A binder for this site on the bacterial ribonuclease VapC faces a mixed surface. Greasy helical side chains, which favor being covered, lie beside arginines and acids, which need water or polar partners. The task is to bury the first kind without stranding the second.

Target sequence: MKAVLVDSDILIEVFRARDRAILVRWGKLSQSDTMVLCSPVNVAELWGGVLSHEQSSLNDLFAAMTCIPIDAEVGRRAGAYLKQYSKSHNVKLGDALIAATASIHNVELWTRNRRHYPMKDVAFY

Starting binder, a 66-residue minibinder: MENKEYYKKIAKEIKEELKEQFPENTGIGRFLYFLLEIVEELLEDGIDDVEYFDFLIDVAKEVFKK

Co-folded model of the target and the binder:
């Protein structure tokens, strides 16, 4: 079964509902048999910015997705990414965890900011 | 003529058509209801952003046409 891990910058644009290309691609992805995945990092990032009147809509957005938990294996892989790329590419902990999730679960990452993900074992959607 | 009534009618027609085709618990169903709820909320608040409403409706139509 095909799956796509969706980064926070994409989810923010879906939630804002202003970018035509992103909205259409999200709608067509949601029509397909492809699993739409997120990380606890994505959940934290969007909920940290949500306004009180937006909470119901944000719940609906995430209810359409499957959240992959972060375990120690993902943490170790993210640590390796930080050691390799933190200084050269300014990779932050959140980016490393998302990249490690995509790598370990062998799924494509949908993001607008590929420069945040220099990891050679991460494929993009 | 009031653009508010036109967009309310269109959003309602699309929503009724969707109810028969897509259960509420599907990803695409939730997404489309979300878009239509935005239109209805802005109209109830008296906000008449014709370009934005046309944009959201066009997105919904494109998703289902292709």
């Amino acid at each position: 079964m095909k799956a796509v891990l969706v980064d926070s910058d994409i989810l923010i644009e879906v939630f804002r509902a202003r970018d035509r290309a992103i909205l259409v691609r999200w709608g067509k992805l949601s029509q397909s048999d492809t699993m739409v995945l997120c990380s606890p990092v994505n959940v934290a990032e969007l909920w940290g910015g949500v306004l009180s009147h937006e909470q119901s809509s944000l719940n609906d957005l995430f209810a359409a997705m499957t959240c992959i938990p972060i375990d120690a294996e993902v943490g170790r892989r993210a640590g390796a990414y930080l050691k390799q790329y933190s200084k050269s590419h300014n990779v932050k902990l959140g980016d490393a965890l998302i990249a490690a999730t995509a790598s370990i679960h062998n799924v494509e990452l949908w993001t607008r900011n590929r420069r945040h993900y220099p990891m050679k074992d991460v494929a993009f959607y | 003529m009031e653009n508010k009534e036109y967009y309310k009618k269109i959003a309602k027609e699309i929503k009724e058509e969707l109810k028969e085709q897509f259960p509420e618990n599907t990803g695409i169903g939730r997404f489309l209801y979300f878009l239509l709820e935005i239109v209805e909320e802005l109209l109830e608040d008296g906000i008449d952003d014709v370009e934005y409403f046309d944009f959201l409706i066009d997105v919904a139509k494109e998703v289902f046409k292709k």

All structures and outcomes here come from a structure prediction model rather than measurement, and real binding may differ. The binder meets the target mainly through its second and third helices. Each candidate carries substitutions in the binder and is compared with the baseline, the best design up to that point.

## Candidate 1

Problem: A quick check on R30K: is the prediction a gain, a loss or a wash?

Solution: A wash. Binder R30, in helix 2, rests against target A63, while lysine only grazes target D60 and A63. The positive charge survives, and the closer fit of arginine seems to matter little. The baseline is unchanged.

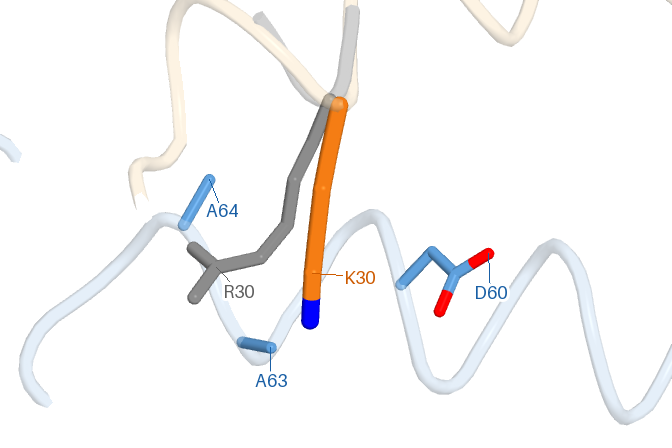
R30K near target D60, A63 and A64, with the old side chain in gray, the new one in orange and target residues in blue. In every panel, a dashed line is a polar contact in that particular model; the text counts only contacts that most of the models share.

## Candidate 2

Problem: Is L56I+E62Q predicted to strengthen or weaken binding?

Solution: To weaken it. In helix 3, binder L56 just brushes target A17, while E62 forms a salt bridge with target R20 and leans on V24. The model cannot place the variant reliably. Glutamine gives up the charge pairing, and isoleucine, branched near the backbone, suits a helix less well than leucine. Either could be responsible, and neither is kept.

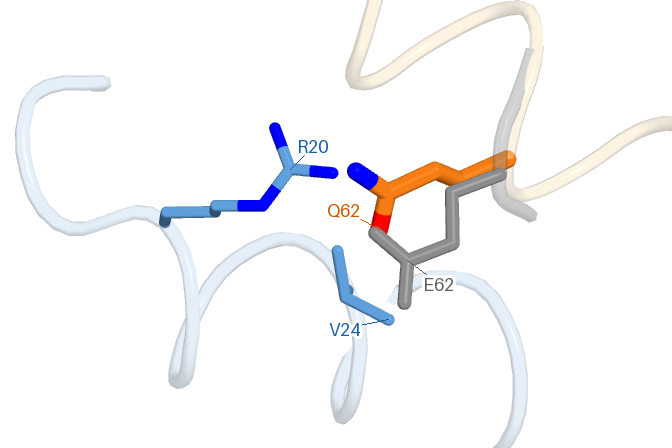
E62Q overlaid on the earlier design's pose, beside target R20 and V24.

## Candidate 3

Problem: What is the predicted binding outcome of K66W?

Solution: No meaningful shift. Neither lysine nor tryptophan at the binder's last position keeps in touch with the target, so the large ring apparently has nothing to cover. Elsewhere, binder R30 reaches target A64 and binder F55 leaves target D19. The baseline stands.

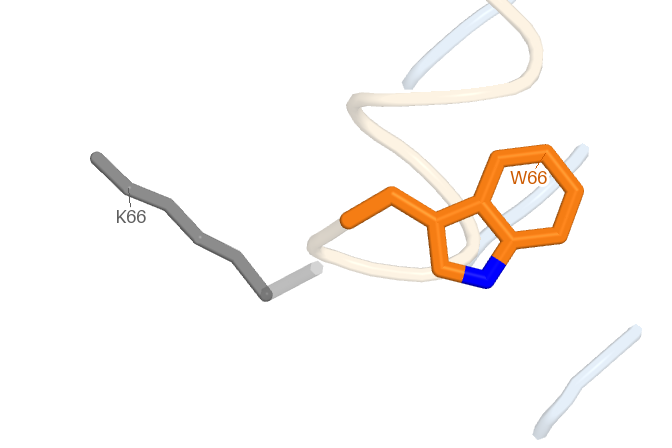
K66W, with the old binder overlaid on the new pose and no target residue near enough to draw.

## Candidate 4

Problem: Is F31E+D58Q expected to impair binding?

Solution: Yes, predicted binding is impaired. Binder F31, in helix 2, nestles against target V14, L23, W26 and G27, whereas D58 in helix 3 only skims target R20. The variant has no dependable placement. Putting a charge into that greasy patch is the likelier cause, though the pair is not separated. Both substitutions are dropped.

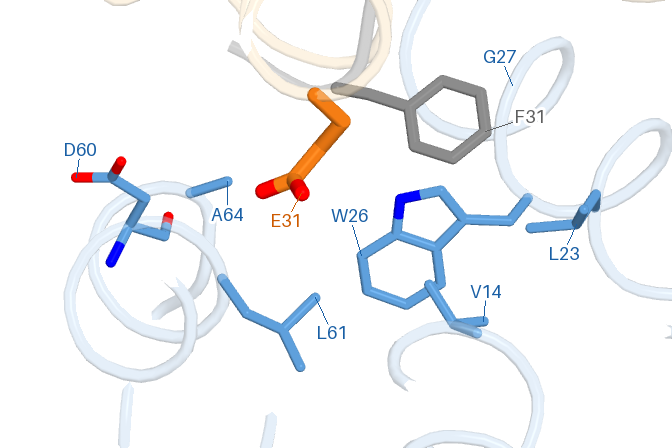
F31E overlaid on the earlier design's pose, among target residues including V14, L23, W26 and G27.

## Candidate 5

Problem: Does G27F+I28L strengthen the binder's predicted hold on the target?

Solution: No, it stays roughly where it was. In helix 2, binder G27 hardly reaches target S30 and A64, while phenylalanine lies against both, plus target W26 and V36. Leucine at binder 28 keeps isoleucine's contacts with target S30 and Q31 but loses target G27, and binder F55 slips off target D19. The added contact brings no net benefit, and the baseline remains.

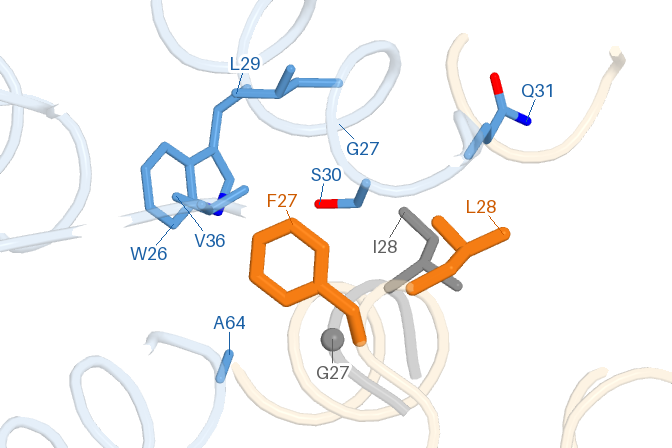
G27F+I28L beside target residues including W26, G27, S30, Q31, V36 and A64.

## Candidate 6

Problem: Gain, loss or wash: what does the model expect from F55M?

Solution: A gain. Binder F55, in helix 3, sits against target R18, D19, R20 and L23, and methionine retains all but D19. In addition, binder L35 now meets target L23, and binder E62 gains a salt bridge with target K28. A flexible, nonpolar chain may fit among the arginine stems better than a rigid ring, letting both helices settle. F55M enters the baseline.

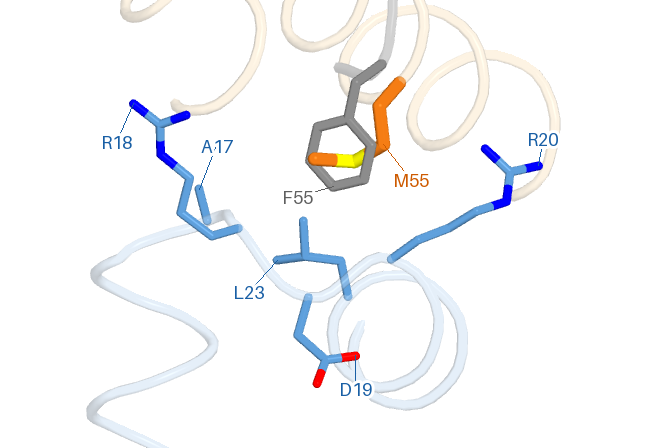
F55M beside target A17, R18, D19, R20 and L23.

## Candidate 7

Problem: Should L36T+V39I strengthen or weaken binding, according to the model?

Solution: Weaken it, by a wide margin. Neither binder L36 nor V39, both in helix 2, has a lasting target partner, yet the variant's position on the target becomes uncertain. Contacts do not explain this, although a disturbance of the binder's own fold is possible. The pair is discarded.

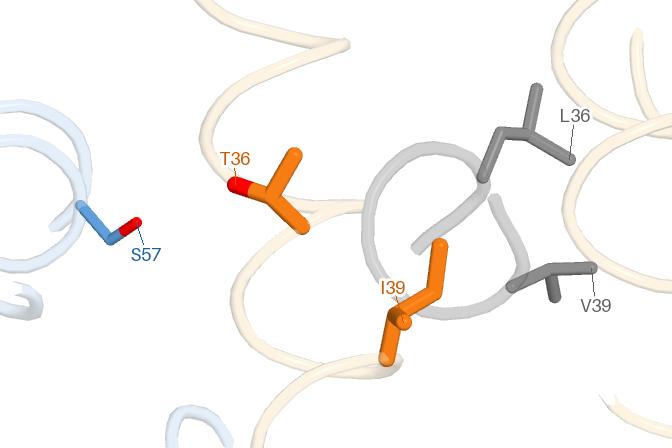
L36T+V39I overlaid on the earlier design's pose, with target S57.

## Candidate 8

Problem: What binding outcome is computed for L35E?

Solution: A large reduction. Binder L35, in helix 2, makes a hydrophobic contact with target L23, and with glutamate the model finds no convincing complex. A carboxylate here would probably have to shed water without gaining a charged partner. This substitution comes alone, so the loss traces directly to position 35. Leucine stays.

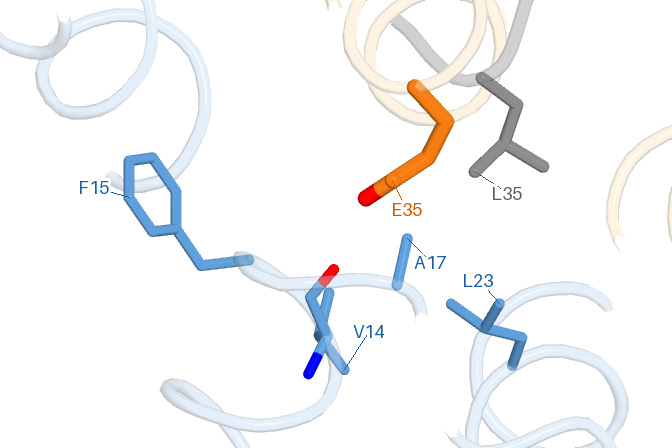
L35E near target V14, F15, A17 and L23.

## Candidate 9

Problem: Does E41D impair predicted binding?

Solution: No, it is left intact. At this stage, neither glutamate nor aspartate at this helix 2 position engages the target consistently. Shortening the side chain preserves its charge and seems to cost nothing. With no gain either, the baseline keeps E41.

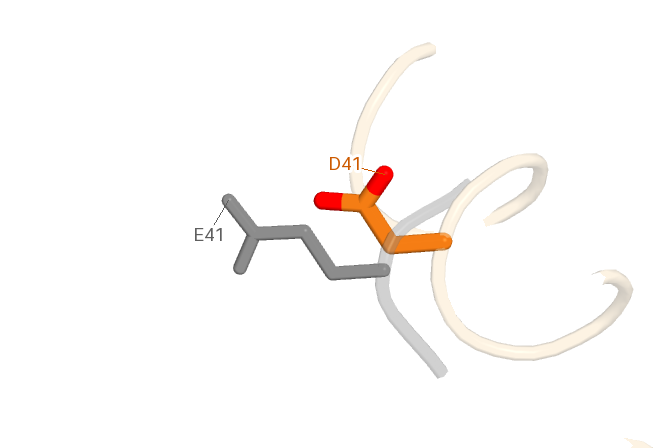
E41D, with no target residue near enough to draw.

## Candidate 10

Problem: Is I28L+E62R expected to tighten the binder's grip?

Solution: No, predicted binding gets much weaker. Binder I28 touches target G27 and Q31, while binder E62 pairs with target R20 and K28 and rests on V24. The variant cannot be positioned with confidence. Since I28L is tolerated alongside G27F in candidate 5, suspicion falls on the arginine, which would replace attraction with repulsion. Neither substitution is retained.

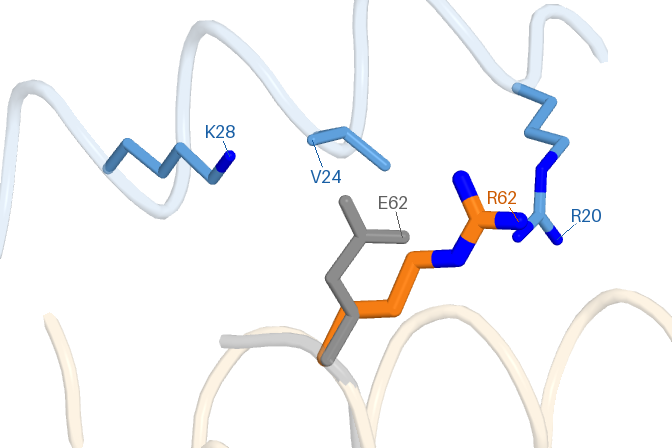
E62R overlaid on the earlier design's pose, beside target R20, V24 and K28.

## Candidate 11

Problem: A quick check on Y52E+L56I: predicted gain, loss or wash?

Solution: A heavy loss. Binder Y52, in helix 3, hydrogen bonds to the backbone of target A17 and lies against A17 and R18. Binder L56 lightly touches target A17 and L23. No trustworthy complex emerges for the variant. Glutamate cannot donate a hydrogen bond as tyrosine can, but L56I also appears in the weaker candidate 2, so the cause stays open. The baseline holds.

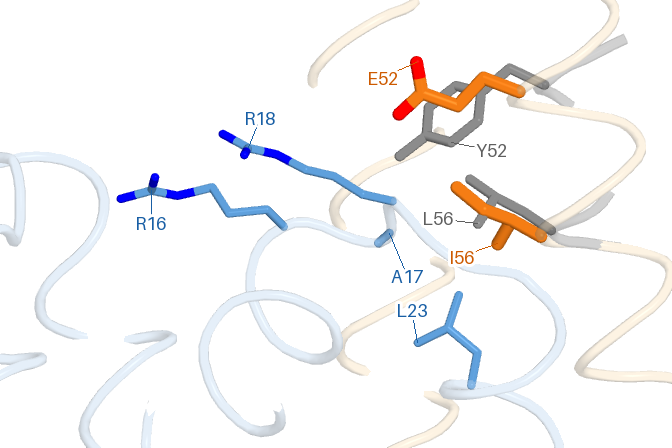
Y52E+L56I beside target R16, A17, R18 and L23.

## Candidate 12

Problem: Is Y33F+V63F predicted to strengthen or weaken binding?

Solution: To strengthen it. Binder position 33, in helix 2, stays clear of the target with either ring. In helix 3, binder V63 touches target G27 and has a backbone hydrogen bond with Q31, whereas phenylalanine spreads over target V24, G27 and K28. Binder Y52 adds a hydrogen bond to the backbone of target R16, while binder E62 loses its salt bridge with target K28.

Glycine leaves room on a helix surface, and the larger ring plausibly fills it, though a contribution from Y33F cannot be excluded. Both join the baseline.

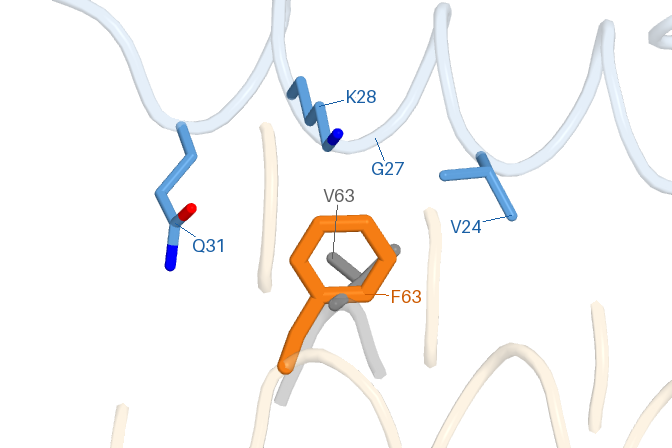
V63F beside target V24, G27, K28 and Q31.

## Candidate 13

Problem: What is the expected binding outcome of F31W+V59T?

Solution: A steep reduction. Binder F31 fits against target L23, W26 and G27, and binder V59, in helix 3, covers target L23 and V24. The variant's docking is unresolved. Tryptophan may be too bulky, or threonine's hydroxyl may be unwelcome on a nonpolar surface. Both are set aside.

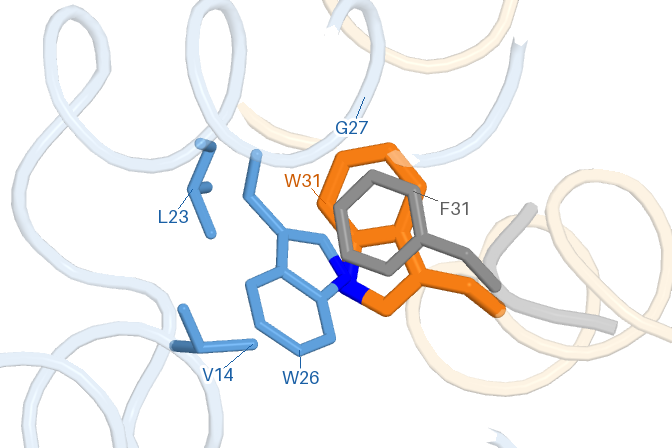
F31W among target V14, L23, W26 and G27.

## Candidate 14

Problem: Does the model expect F31N+Y52S to impair binding?

Solution: Yes, severely. Binder F31 covers the patch around target L23 and W26, and binder Y52 hydrogen bonds to the backbone of target R16 and A17. With both replaced, the model settles on no reliable arrangement. Asparagine offers little hydrophobic surface, and serine is probably too short to reach the backbone. Their shares of the loss are unknown, and the baseline is unchanged.

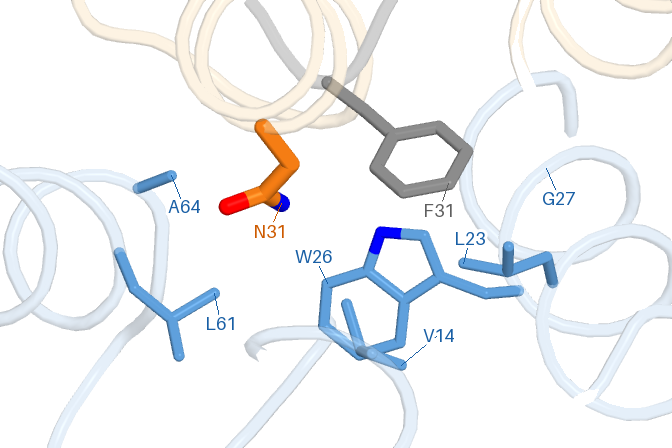
F31N among target residues including V14, L23, W26 and G27.

## Candidate 15

Problem: Does I28T+M55Q strengthen the predicted hold on the target?

Solution: No, it becomes far weaker. Binder I28 lies along target G27, S30 and Q31, and binder M55 along target R18, R20 and L23. The variant lacks a credible placement. Both replacements roughly preserve size while adding polarity, which suggests that at least one of these positions needs to be greasy. Neither is carried forward.

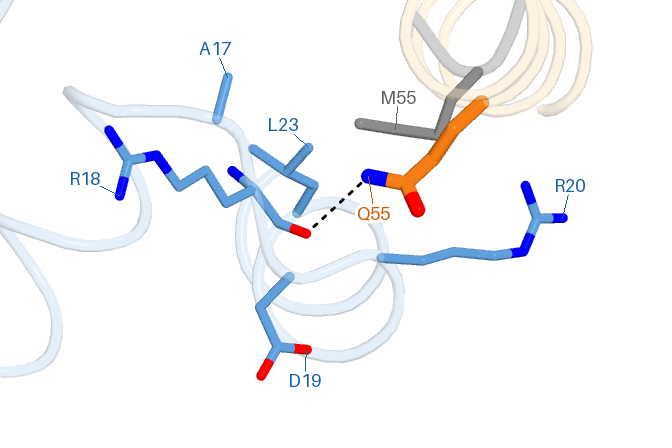
M55Q beside target A17, R18, D19, R20 and L23.

## Candidate 16

Problem: Gain, loss or wash: what is computed for V59L+F63N?

Solution: A large loss. Binder V59 and F63, a helical turn apart, together cover target L23, V24, G27 and K28. The model is unsure where the variant sits. Leucine may crowd a space that suits valine, while asparagine removes the ring's broad surface. The baseline keeps V59 and F63.

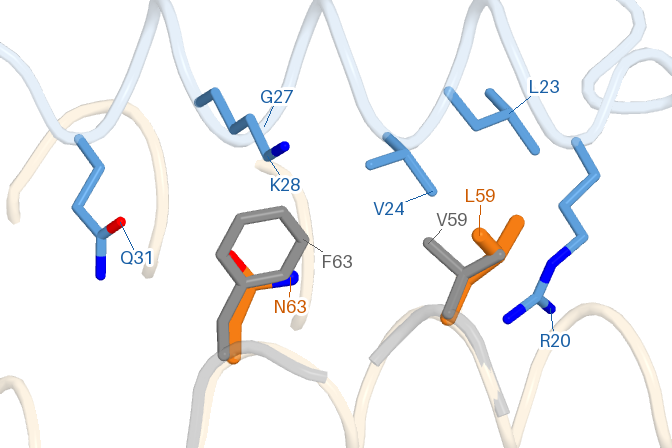
V59L+F63N overlaid on the earlier design's pose, near target residues including L23, V24, G27 and K28.

## Candidate 17

Problem: Is F34V+F63Q predicted to strengthen or weaken binding?

Solution: To weaken it greatly. Binder F34, in helix 2, presses against target F15 and S57, while binder F63 covers target V24, G27 and K28. No well-defined complex is predicted without them. Valine likely falls short of target F15, and glutamine is a polar stand-in for a ring. Either may explain the loss, and both are dropped.

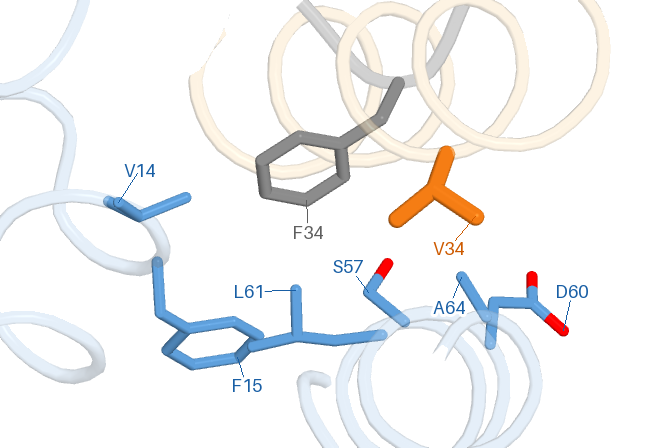
F34V near target residues including V14, F15, S57 and L61.

## Candidate 18

Problem: What binding outcome does the model give for I38V+Y52Q?

Solution: An improvement. In helix 2, binder I38 only grazes target A17, whereas valine sits firmly against it. Glutamine at binder 52 preserves the hydrogen bonds to the backbone of target R16 and A17 and the contact with R18, but no longer rests on A17. Binder L56 now closes onto that alanine.

The slimmer side chains may let the target's loop approach more closely, with glutamine supplying the reach that serine lacks and the donor that glutamate lacks. Neither substitution can be credited alone, and both are kept.

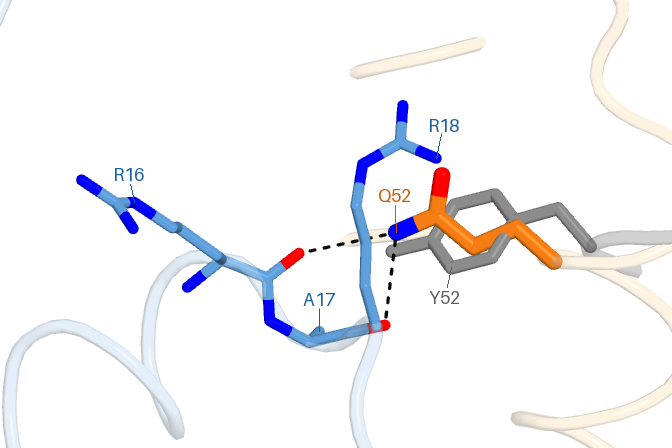
Y52Q beside target R16, A17 and R18.

## What this target wants

The best design overall is candidate 18, carrying Y33F+I38V+Y52Q+F55M+V63F. Its predicted binding is far better than the starting binder's, and its interface is modelled with confidence.

Final binder: MENKEYYKKIAKEIKEELKEQFPENTGIGRFLFFLLEVVEELLEDGIDDVEQFDMLIDVAKEFFKK

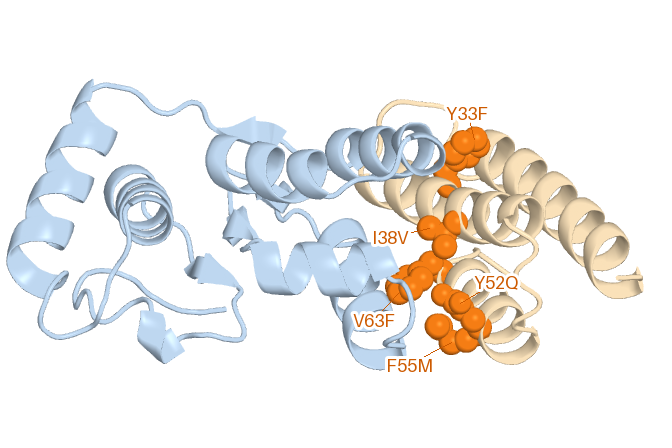
The final complex, with the target in pale blue, the binder in pale orange and side chains that differ from the start as orange spheres.

The predictions favor a hydrophobic center, with binder F31, L35, M55 and V59 gathered around target L23. Methionine outperforms phenylalanine at binder 55. Aromatic rings suit the flanks, with binder F34 against target F15 and binder F63 over target V24 and G27. Binder I28 adds nonpolar cover near target S30, and binder V38 and L56 enclose target A17.

At the rim, they favor a long hydrogen bond donor at binder 52, facing the backbone of target R16 and A17, and an acid at binder 62, facing target R20. The final model also pairs binder E41 with target S57, binder D45 with target H53 and binder D49 with target R18, though the value of these links is not established. Binder E37 remains near the like-charged target D60.

The predictions give little reason to add bulk at binder 27 or 66. They argue against charge or polarity in the greasy center, most directly at binder 35. From paired substitutions, they more tentatively discourage resizing binder F31 or V59, shrinking F34, making position 63 polar, placing isoleucine at 56, removing the acid at 62 or disturbing L36 and V39 together.